# Fitting a helical minibinder to a YafQ family toxin

A protein surface that mixes aromatic and aliphatic side chains with amides and arginines poses a chemical problem: a binder has to cover the nonpolar groups without stranding their polar neighbours away from water. Here that surface belongs to a YafQ family toxin of a type II toxin-antitoxin system from Gammaproteobacteria.

Target sequence: MAKGSKKNSKGKDAPKRPAELLPRKLDYTSQFARSWERYNKAGRYDLSQIREVCQYLVWRMPLPAQYRDHELAGKPWMGHRELHLDGDFLLVYQRNEEKNLIMLIDIGTHSELFG

Starting binder, 94 residues: MTKEQEEDLKYILAQLEIVLVLGVLQSSGKEGKKALKEAEKLIKKAEKLLEKGDVKGIISAIEDVADNSKYNGNYADLEEVADSFKEMDDEINS

In silico complex, binder last:
């Protein structure tokens, strides 16, 4: 985690973002908090993977391909992204570039989020 | 300290924010409200200390919350963040 030496040769692989090199802020919606509480109480889901994902997003690092991060299309999902977690769970989030912010929108299975 | 070191400290502070945000989400009811208040205080204090370049102050603030707070979770995660600041403090003072 913090042991990874990013400063040596990896700094050049960082994307083109002079003004965007600062870490993003992190926040969440009420819906995310309710879904998180529900799955946390059930004890069936190890939410530690969310910490890893947040670190990539906040630190502006490319997400590993296994997360299959991609943009959602169509209303009401315009401007939202989703990525895939273990256990067929999805994280829906937004990157608000104007506010330099990652907003966690919701978490759940595909049927729970999209019906 | 260098501009690069200052930027690295901002990324470690962002890691603190992640740990605190997710820690608050693990609590509910009265414990959750207390955890949120403690997290907000720590983040604000750490931001002010960072403006002064006071890395040891940030480390102490994190450890105070880990030791004496009703934060109630992610103490190992908080210690990990404090360790990251300690490594950076060592680099700055070497």
């Amino acid at each position: 985690m913090a042991k990874g030496s990013k400063k040596n040769s990896k700094g050049k692989d960082a994307p083109k973002r002079p003004a965007e090199l600062l870490p993003r802020k992190l926040d969440y919606t009420s819906q995310f908090a309710r879904s998180w509480e529900r799955y946390n109480k059930a004890g069936r889901y190890d939410l530690s993977q969310i910490r890893e994902v947040c670190q990539y997003l906040v630190w502006r690092m490319p997400l590993p391909a296994q997360y299959r991060d991609h943009e959602l299309a169509g209303k009401p999902w315009m401007g939202h992204r989703e990525l895939h977690l273990d256990g067929d769970f999805l994280l829906v989030y937004q990157r608000n570039e104007e506010k330099n912010l990652i907003m966690l929108i919701d978490i759940g299975t595909h049927s729970e989020l999209f019906g | 300290m260098t501009k690069e070191q200052e930027e690295d400290l901002k990324y470690i502070l962002a890691q603190l924010e992640i740990v605190l945000v997710l820690g608050v989400l693990q609590s509910s009811g009265k414990e959750g409200k207390k955890a949120l208040k403690e997290a907000e205080k720590l983040i604000k204090k750490a931001e002010k200390l960072l403006e002064k370049g006071d890395v040891k102050g940030i480390i102490s603030a994190i450890e105070d919350v880990a030791d004496n707070s009703k934060y109630n979770g992610n103490y190992a995660d908080l210690e990990e963040v404090a360790d990251s600041f300690k490594e950076m403090d060592d680099e700055i003072n070497s």

The binder's first helix lies across the site, from target Pro23 and Trp59 to target Trp36, while its fourth helix offers acidic side chains to target Arg51. All structures and outcomes here are computed rather than measured, so real binding may differ. Each design adds substitutions to the best design so far and is compared with it.

## Around target Pro23 and Trp59

The first design combines A14E and E91K. Binder Ala14, in the first helix, rests against target Pro23, while binder Glu91, in the fourth, has no lasting contact with the target. The result is a large predicted loss, and the starting design stays. The binder cannot be placed reliably, so there are no new contacts to read. A carboxylate may fit badly where a methyl group met the proline ring, but the two substitutions are not separated.

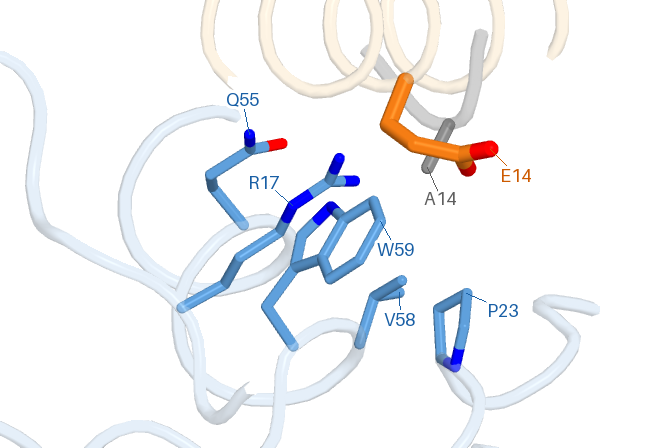
A14E, with the old side chain in gray, the new one in orange, and target residues including Pro23, Val58 and Trp59 in blue. The close-ups each come from a single predicted structure, whose polar contacts are dashed; a bond that most other predictions lack is treated as absent in the text.

Q15S shortens the next binder residue, a glutamine that lies against target Trp59. This design outperforms the start in silico and becomes the best design so far. Ser15 forms hydrogen bonds with target Gln55 and Trp59. Its short side chain probably holds a polar group at a distance that suits these partners better than the longer glutamine does.

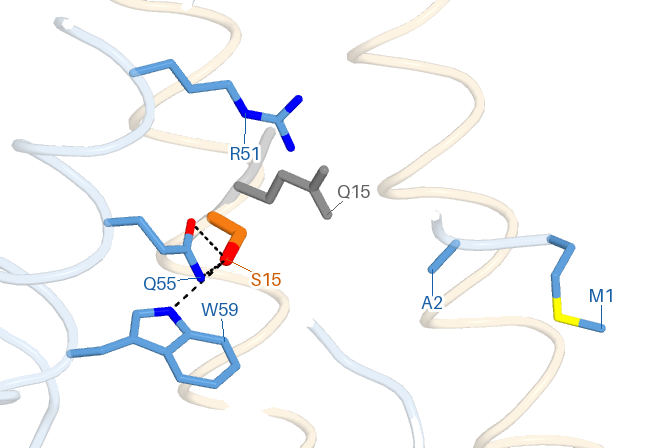
Q15S, shown with target Arg51, Gln55 and Trp59.

## The two ends of the first helix

E7L and Q26N alter opposite ends of the helix. Binder Glu7 only grazes target Glu20, and binder Gln26 has little contact with target Trp36 and Asn40. The predicted effect is positive, and both substitutions are carried forward. Leu7 now leans on target Leu22, and Asn26 hydrogen-bonds to target Trp36 and Asn40, although the backbone of binder Leu25 loses its bond to that tryptophan. Replacing an acid near another acid with a nonpolar contact could help, as could the better-placed amide.

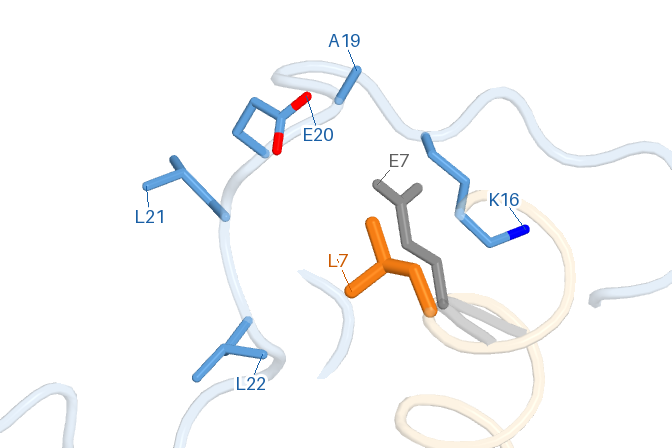
E7L, shown with target Glu20, Leu21 and Leu22.

Next come E17K and N26M. Binder Glu17 sits at the fringe of target Lys25 and Leu26, and binder Asn26 has its hydrogen bonds to target Trp36 and Asn40. The predicted effect is neutral, so neither is kept. Lys17 finds no stable partner, Met26 lies against target Trp36, and the backbone bond from binder Leu25 returns. These contacts may offset the lost amide bonds.

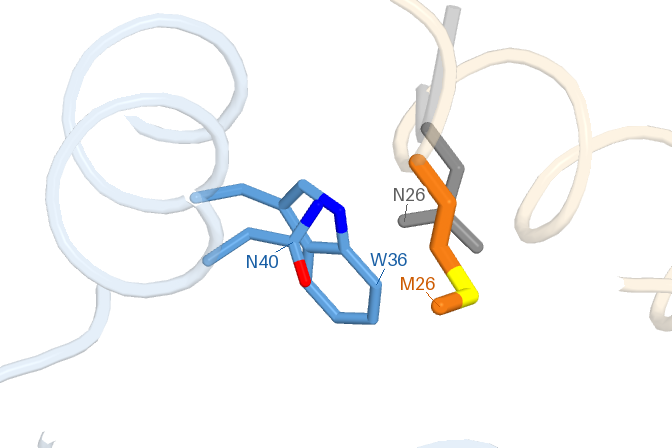
N26M beside target Trp36 and Asn40.

## Behind the binding face

I43Y changes the binder's second helix and Y75K its fourth. Neither Ile43 nor Tyr75 is in regular contact with the target. The pair brings a predicted gain, and both join the best design so far. Tyr43 and Lys75 also stay out of the interface, so their contacts do not explain the result. An indirect effect on how the helices sit together is possible.

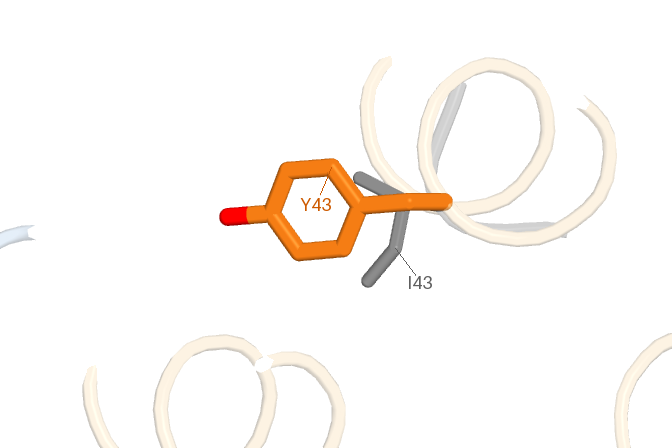
I43Y, with no target residue near enough to be drawn.

## The target loop from Arg17 to Arg24 and its neighbours

Y11H is paired with N26Q, which restores the original glutamine. Binder Tyr11 nestles among target Arg17, Pro18, Leu21, Leu22, Pro23 and Trp59 and hydrogen-bonds to the backbone of those leucines; binder Asn26 bonds to target Trp36 and Asn40. In silico the design holds level, and it is set aside. His11 gives up the leucine bonds but keeps target Pro23 and Trp59 and bonds to target Arg17, which binder Glu4 and Leu7 release. Gln26 bonds only to target Asn40. A smaller polar ring seems able to trade one set of loop contacts for another.

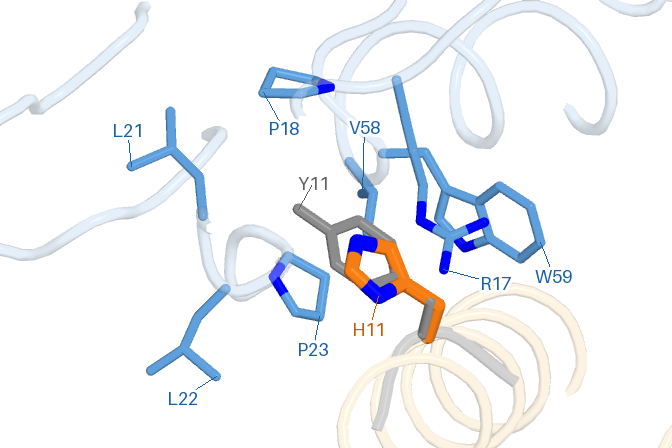
Y11H among target Arg17, Pro18, Leu21, Leu22, Pro23 and Trp59.

Another design joins L7F to A14E. Binder Leu7 by now touches target Arg17, Glu20 and Leu22, and binder Ala14 meets target Pro23. The predicted effect is strongly negative, and both are dropped. The binder shifts on the target, with Phe7 against target Trp59 and Glu14 against target Pro23 and Trp59, while binder Tyr11 leaves target Arg17 and Pro18. A second large loss involving Glu14 casts suspicion on it, though it is again not alone.

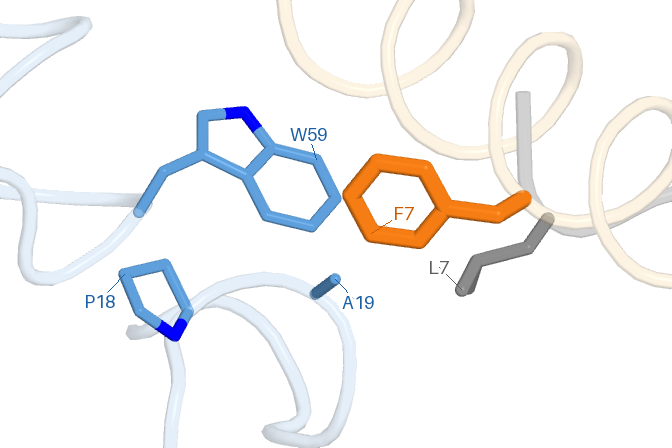
L7F with target Pro18, Ala19 and Trp59, the old binder superimposed on the new pose.

S15D replaces the binder serine that bonds to target Gln55 and Trp59, and Y71H changes a binder loop residue with no consistent target contact. There is no clear predicted gain or loss, so the best design so far stands. Asp15 keeps the hydrogen bonds and also presses on target Trp59, while His71 stays unengaged. Binder Glu47 gains a salt bridge to target Lys25, and binder Leu22 loses touch with target Trp36. Aspartate, also short and polar, can apparently do the serine's job.

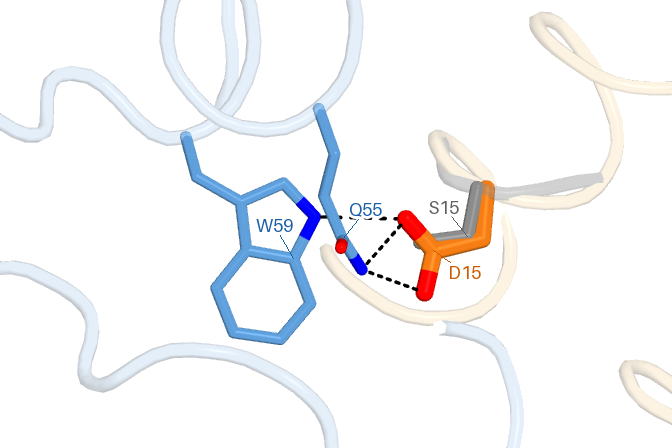
S15D beside target Gln55 and Trp59.

Y11W enlarges the binder ring that lies along the target loop, and E80I replaces a fourth-helix glutamate that forms a salt bridge with target Arg51. This design underperforms by a wide margin in silico and is discarded. Trp11 reaches target Arg60 but lacks the tyrosine's bonds to the loop backbone, and binder Leu7 comes away from target Glu20 and Leu22. Ile80 has no lasting partner. The disturbed loop contacts, the missing charge pair or both could be responsible.

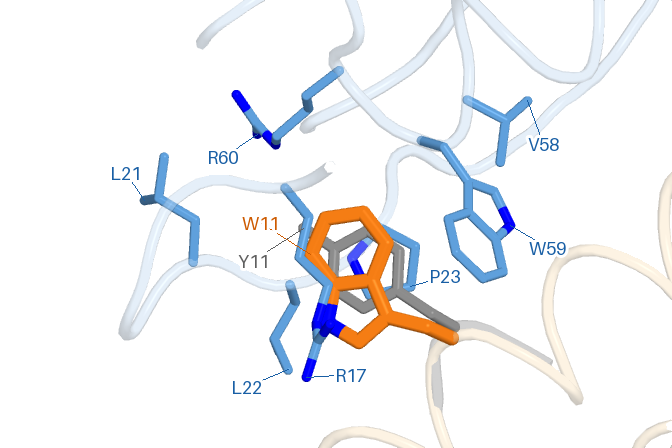
Y11W, shown with target Arg17, Leu22, Pro23, Trp59 and Arg60.

S15T adds a methyl group to the binder serine facing target Gln55 and Trp59. The prediction is essentially unchanged, and Ser15 stays. Thr15 makes the same hydrogen bonds, which suggests that the hydroxyl does the work and the extra branch is simply tolerated.

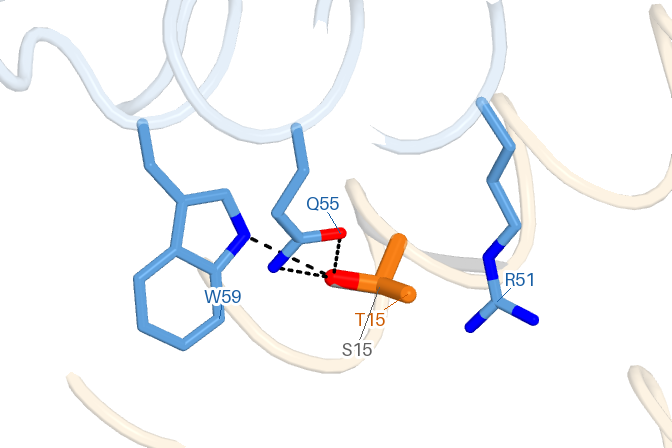
S15T, shown with target Arg51, Gln55 and Trp59.

A14L and N26R lengthen two binder side chains: the alanine on target Pro23 and the asparagine bonded to target Trp36 and Asn40. A large predicted loss follows, and neither is kept. Leu14 touches target Pro23, Arg24 and Val58, while Arg26 hardly reaches the asparagine's partners. Binder Glu17 also loses a bond to the backbone of target Leu26 that it makes in the best design so far. The leucine may wedge the helix away despite touching more residues, but the arginine could share the blame.

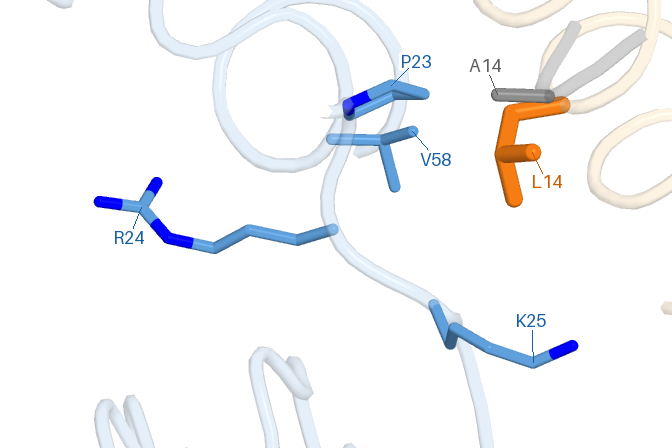
A14L among target Pro23, Arg24, Lys25 and Val58.

## The nonpolar centre

I18M and L25I exchange one hydrophobic shape for another in the first helix. Binder Ile18 sits among target Leu26, Cys54, Gln55 and Val58, and binder Leu25 among target Tyr28, Phe32, Ala33 and Trp36. The design underperforms in silico and is not retained. Met18 trades target Val58 for Arg51, Ile25 loses target Ala33, and binder Glu17 again loses its bond to the target backbone. Shape probably matters here as well as hydrophobicity, though the cost cannot be assigned to either position.

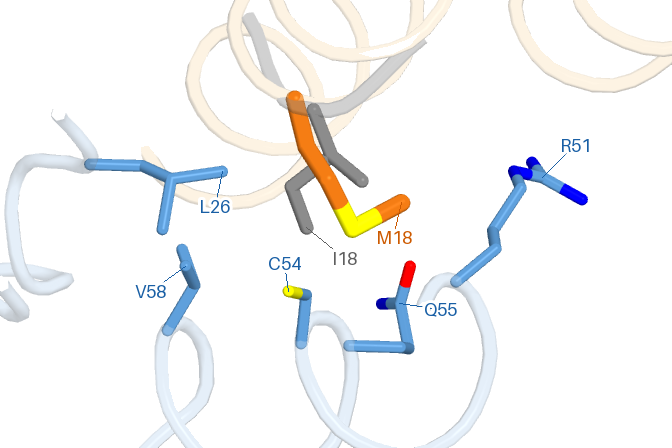
I18M among target Leu26, Arg51, Cys54, Gln55 and Val58.

On its own, I18Q puts an amide in place of the binder isoleucine that covers target Leu26, Cys54, Gln55 and Val58. The predicted loss is large, so Ile18 remains. The binder moves, Gln18 only brushes target Val58 and Trp59, and binder Glu4, Leu7 and Tyr11 lose contacts with the target loop. Ile18 appears to anchor the helix on a largely nonpolar patch that offers an amide little in return for shedding water.

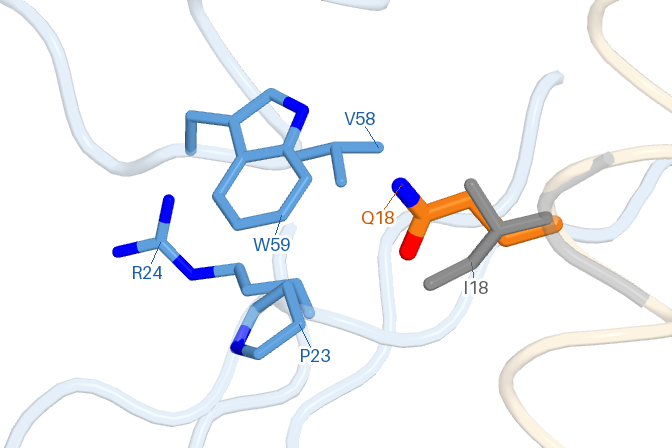
I18Q with target Pro23, Arg24, Val58 and Trp59, the old binder superimposed on the new pose.

## Beside target Trp59 and Gln55

Y11W now appears alone, replacing the binder tyrosine that spans the target loop and bonds to its backbone. The predicted effect is negative, and Tyr11 is kept. Trp11 contacts target Leu22, Pro23, Trp59 and Arg60, but the loop backbone bonds are gone and binder Leu7 leaves target Leu22. Histidine also lacks those bonds without an evident cost, so the bulk of the indole is the likelier problem. The loss is smaller than with E80I included, which suggests that binder Glu80 contributes too.

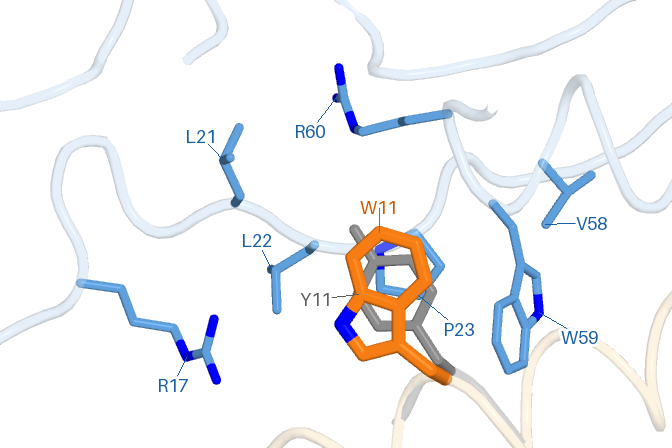
Y11W beside target Leu21, Leu22, Pro23, Trp59 and Arg60.

S15W and V21Y introduce two aromatic rings. Binder Ser15 bonds to target Gln55 and Trp59, and binder Val21 rests on target Leu26 and Tyr28. In silico the pair underperforms heavily and is left behind. Trp15 lies against target Trp59 without the serine's hydrogen bonds. Tyr21 keeps target Tyr28 and bonds to it through its own backbone, but loses target Leu26. Either ring may be too large for its space.

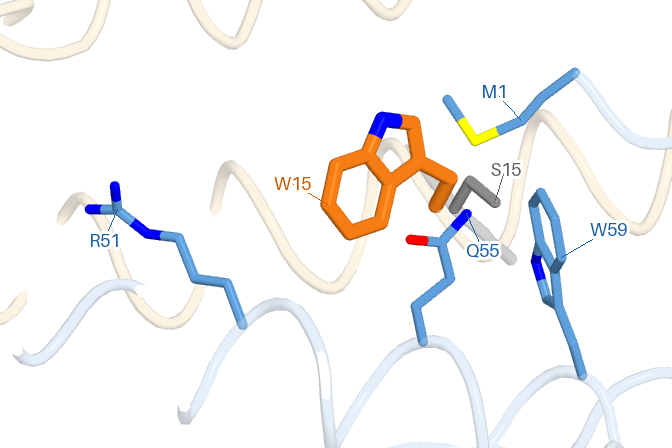
S15W, shown with target Arg51, Gln55 and Trp59.

S15D returns alongside L36K. Binder Ser15 has its bonds to target Gln55 and Trp59, whereas binder Leu36, in the second helix, has no persistent target contact. This design roughly matches the best design so far in silico and does not replace it. Asp15 preserves the bonds, and Lys36 remains outside the interface. Binder Lys10 picks up target Leu22 and binder Val19 picks up target Arg51, while binder Leu22 leaves target Trp36, apparently to little net effect.

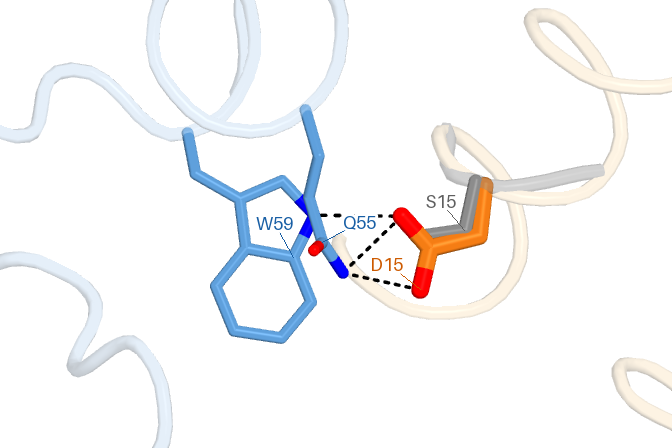
S15D, shown with target Gln55 and Trp59.

## The polar rim

In another pairing, S15D comes with D77E. The binder serine bonds to target Gln55 and Trp59, and binder Asp77, in the fourth helix, lies against target Arg51 in a salt bridge. The predicted effect is neutral, and neither is adopted. Asp15 bonds as before, while Glu77 touches the arginine without the salt bridge. That particular charge pair may be dispensable while binder Glu80 is present.

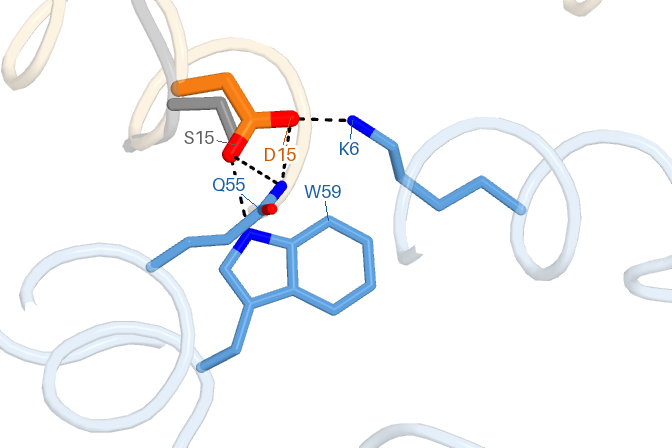
S15D with target Lys6, Gln55 and Trp59.

E17D shortens the binder glutamate that touches target Leu26 and bonds to its backbone, and N26D puts a charge on the binder residue bonded to target Trp36 and Asn40. Neither a predicted gain nor a loss emerges, so the best design so far is unchanged. Asp17 scarcely reaches target Leu26, while Asp26 keeps the hydrogen bonds and settles against target Trp36. The Glu17 bond may matter little, or the two changes may cancel.

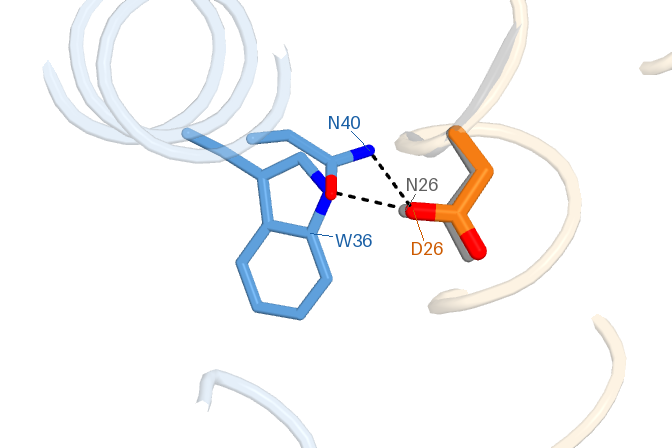
N26D beside target Trp36 and Asn40.

## The whole interface

The best design overall carries E7L, Q15S, Q26N, I43Y and Y75K. It shows a large predicted gain over the start, and its interface is modelled with confidence.

Final sequence: MTKEQELDLKYILASLEIVLVLGVLNSSGKEGKKALKEAEKLYKKAEKLLEKGDVKGIISAIEDVADNSKYNGNKADLEEVADSFKEMDDEINS

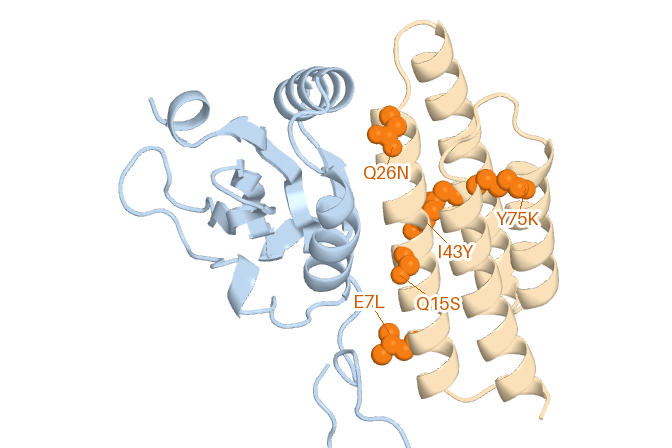
The final complex, with the target in pale blue, the binder in pale orange and the side chains that differ from the start as orange spheres.

The predictions favor a first helix with a closely fitted aliphatic stripe: binder Ile18, Val21, Leu22 and Leu25, covering the surface around target Leu26, Tyr28, Trp36 and Val58. The evidence is clearest for Ile18. At the target loop they favor tyrosine at binder position 11, with histidine a plausible alternative, flanked by Leu7 and a small Ala14.

Where the target offers hydrogen bonds, short polar side chains fare well: serine, threonine or aspartate at binder position 15, and asparagine or aspartate at the more permissive position 26. An acid at binder position 80, facing target Arg51, appears worth keeping.

The predictions argue directly against glutamine at binder position 18 and tryptophan at 11. With less certainty, because these substitutions come in pairs, they also disfavor bulk or charge at 14, large rings at 7, 15 and 21, arginine at 26, and reshaped hydrophobic side chains at 18 and 25.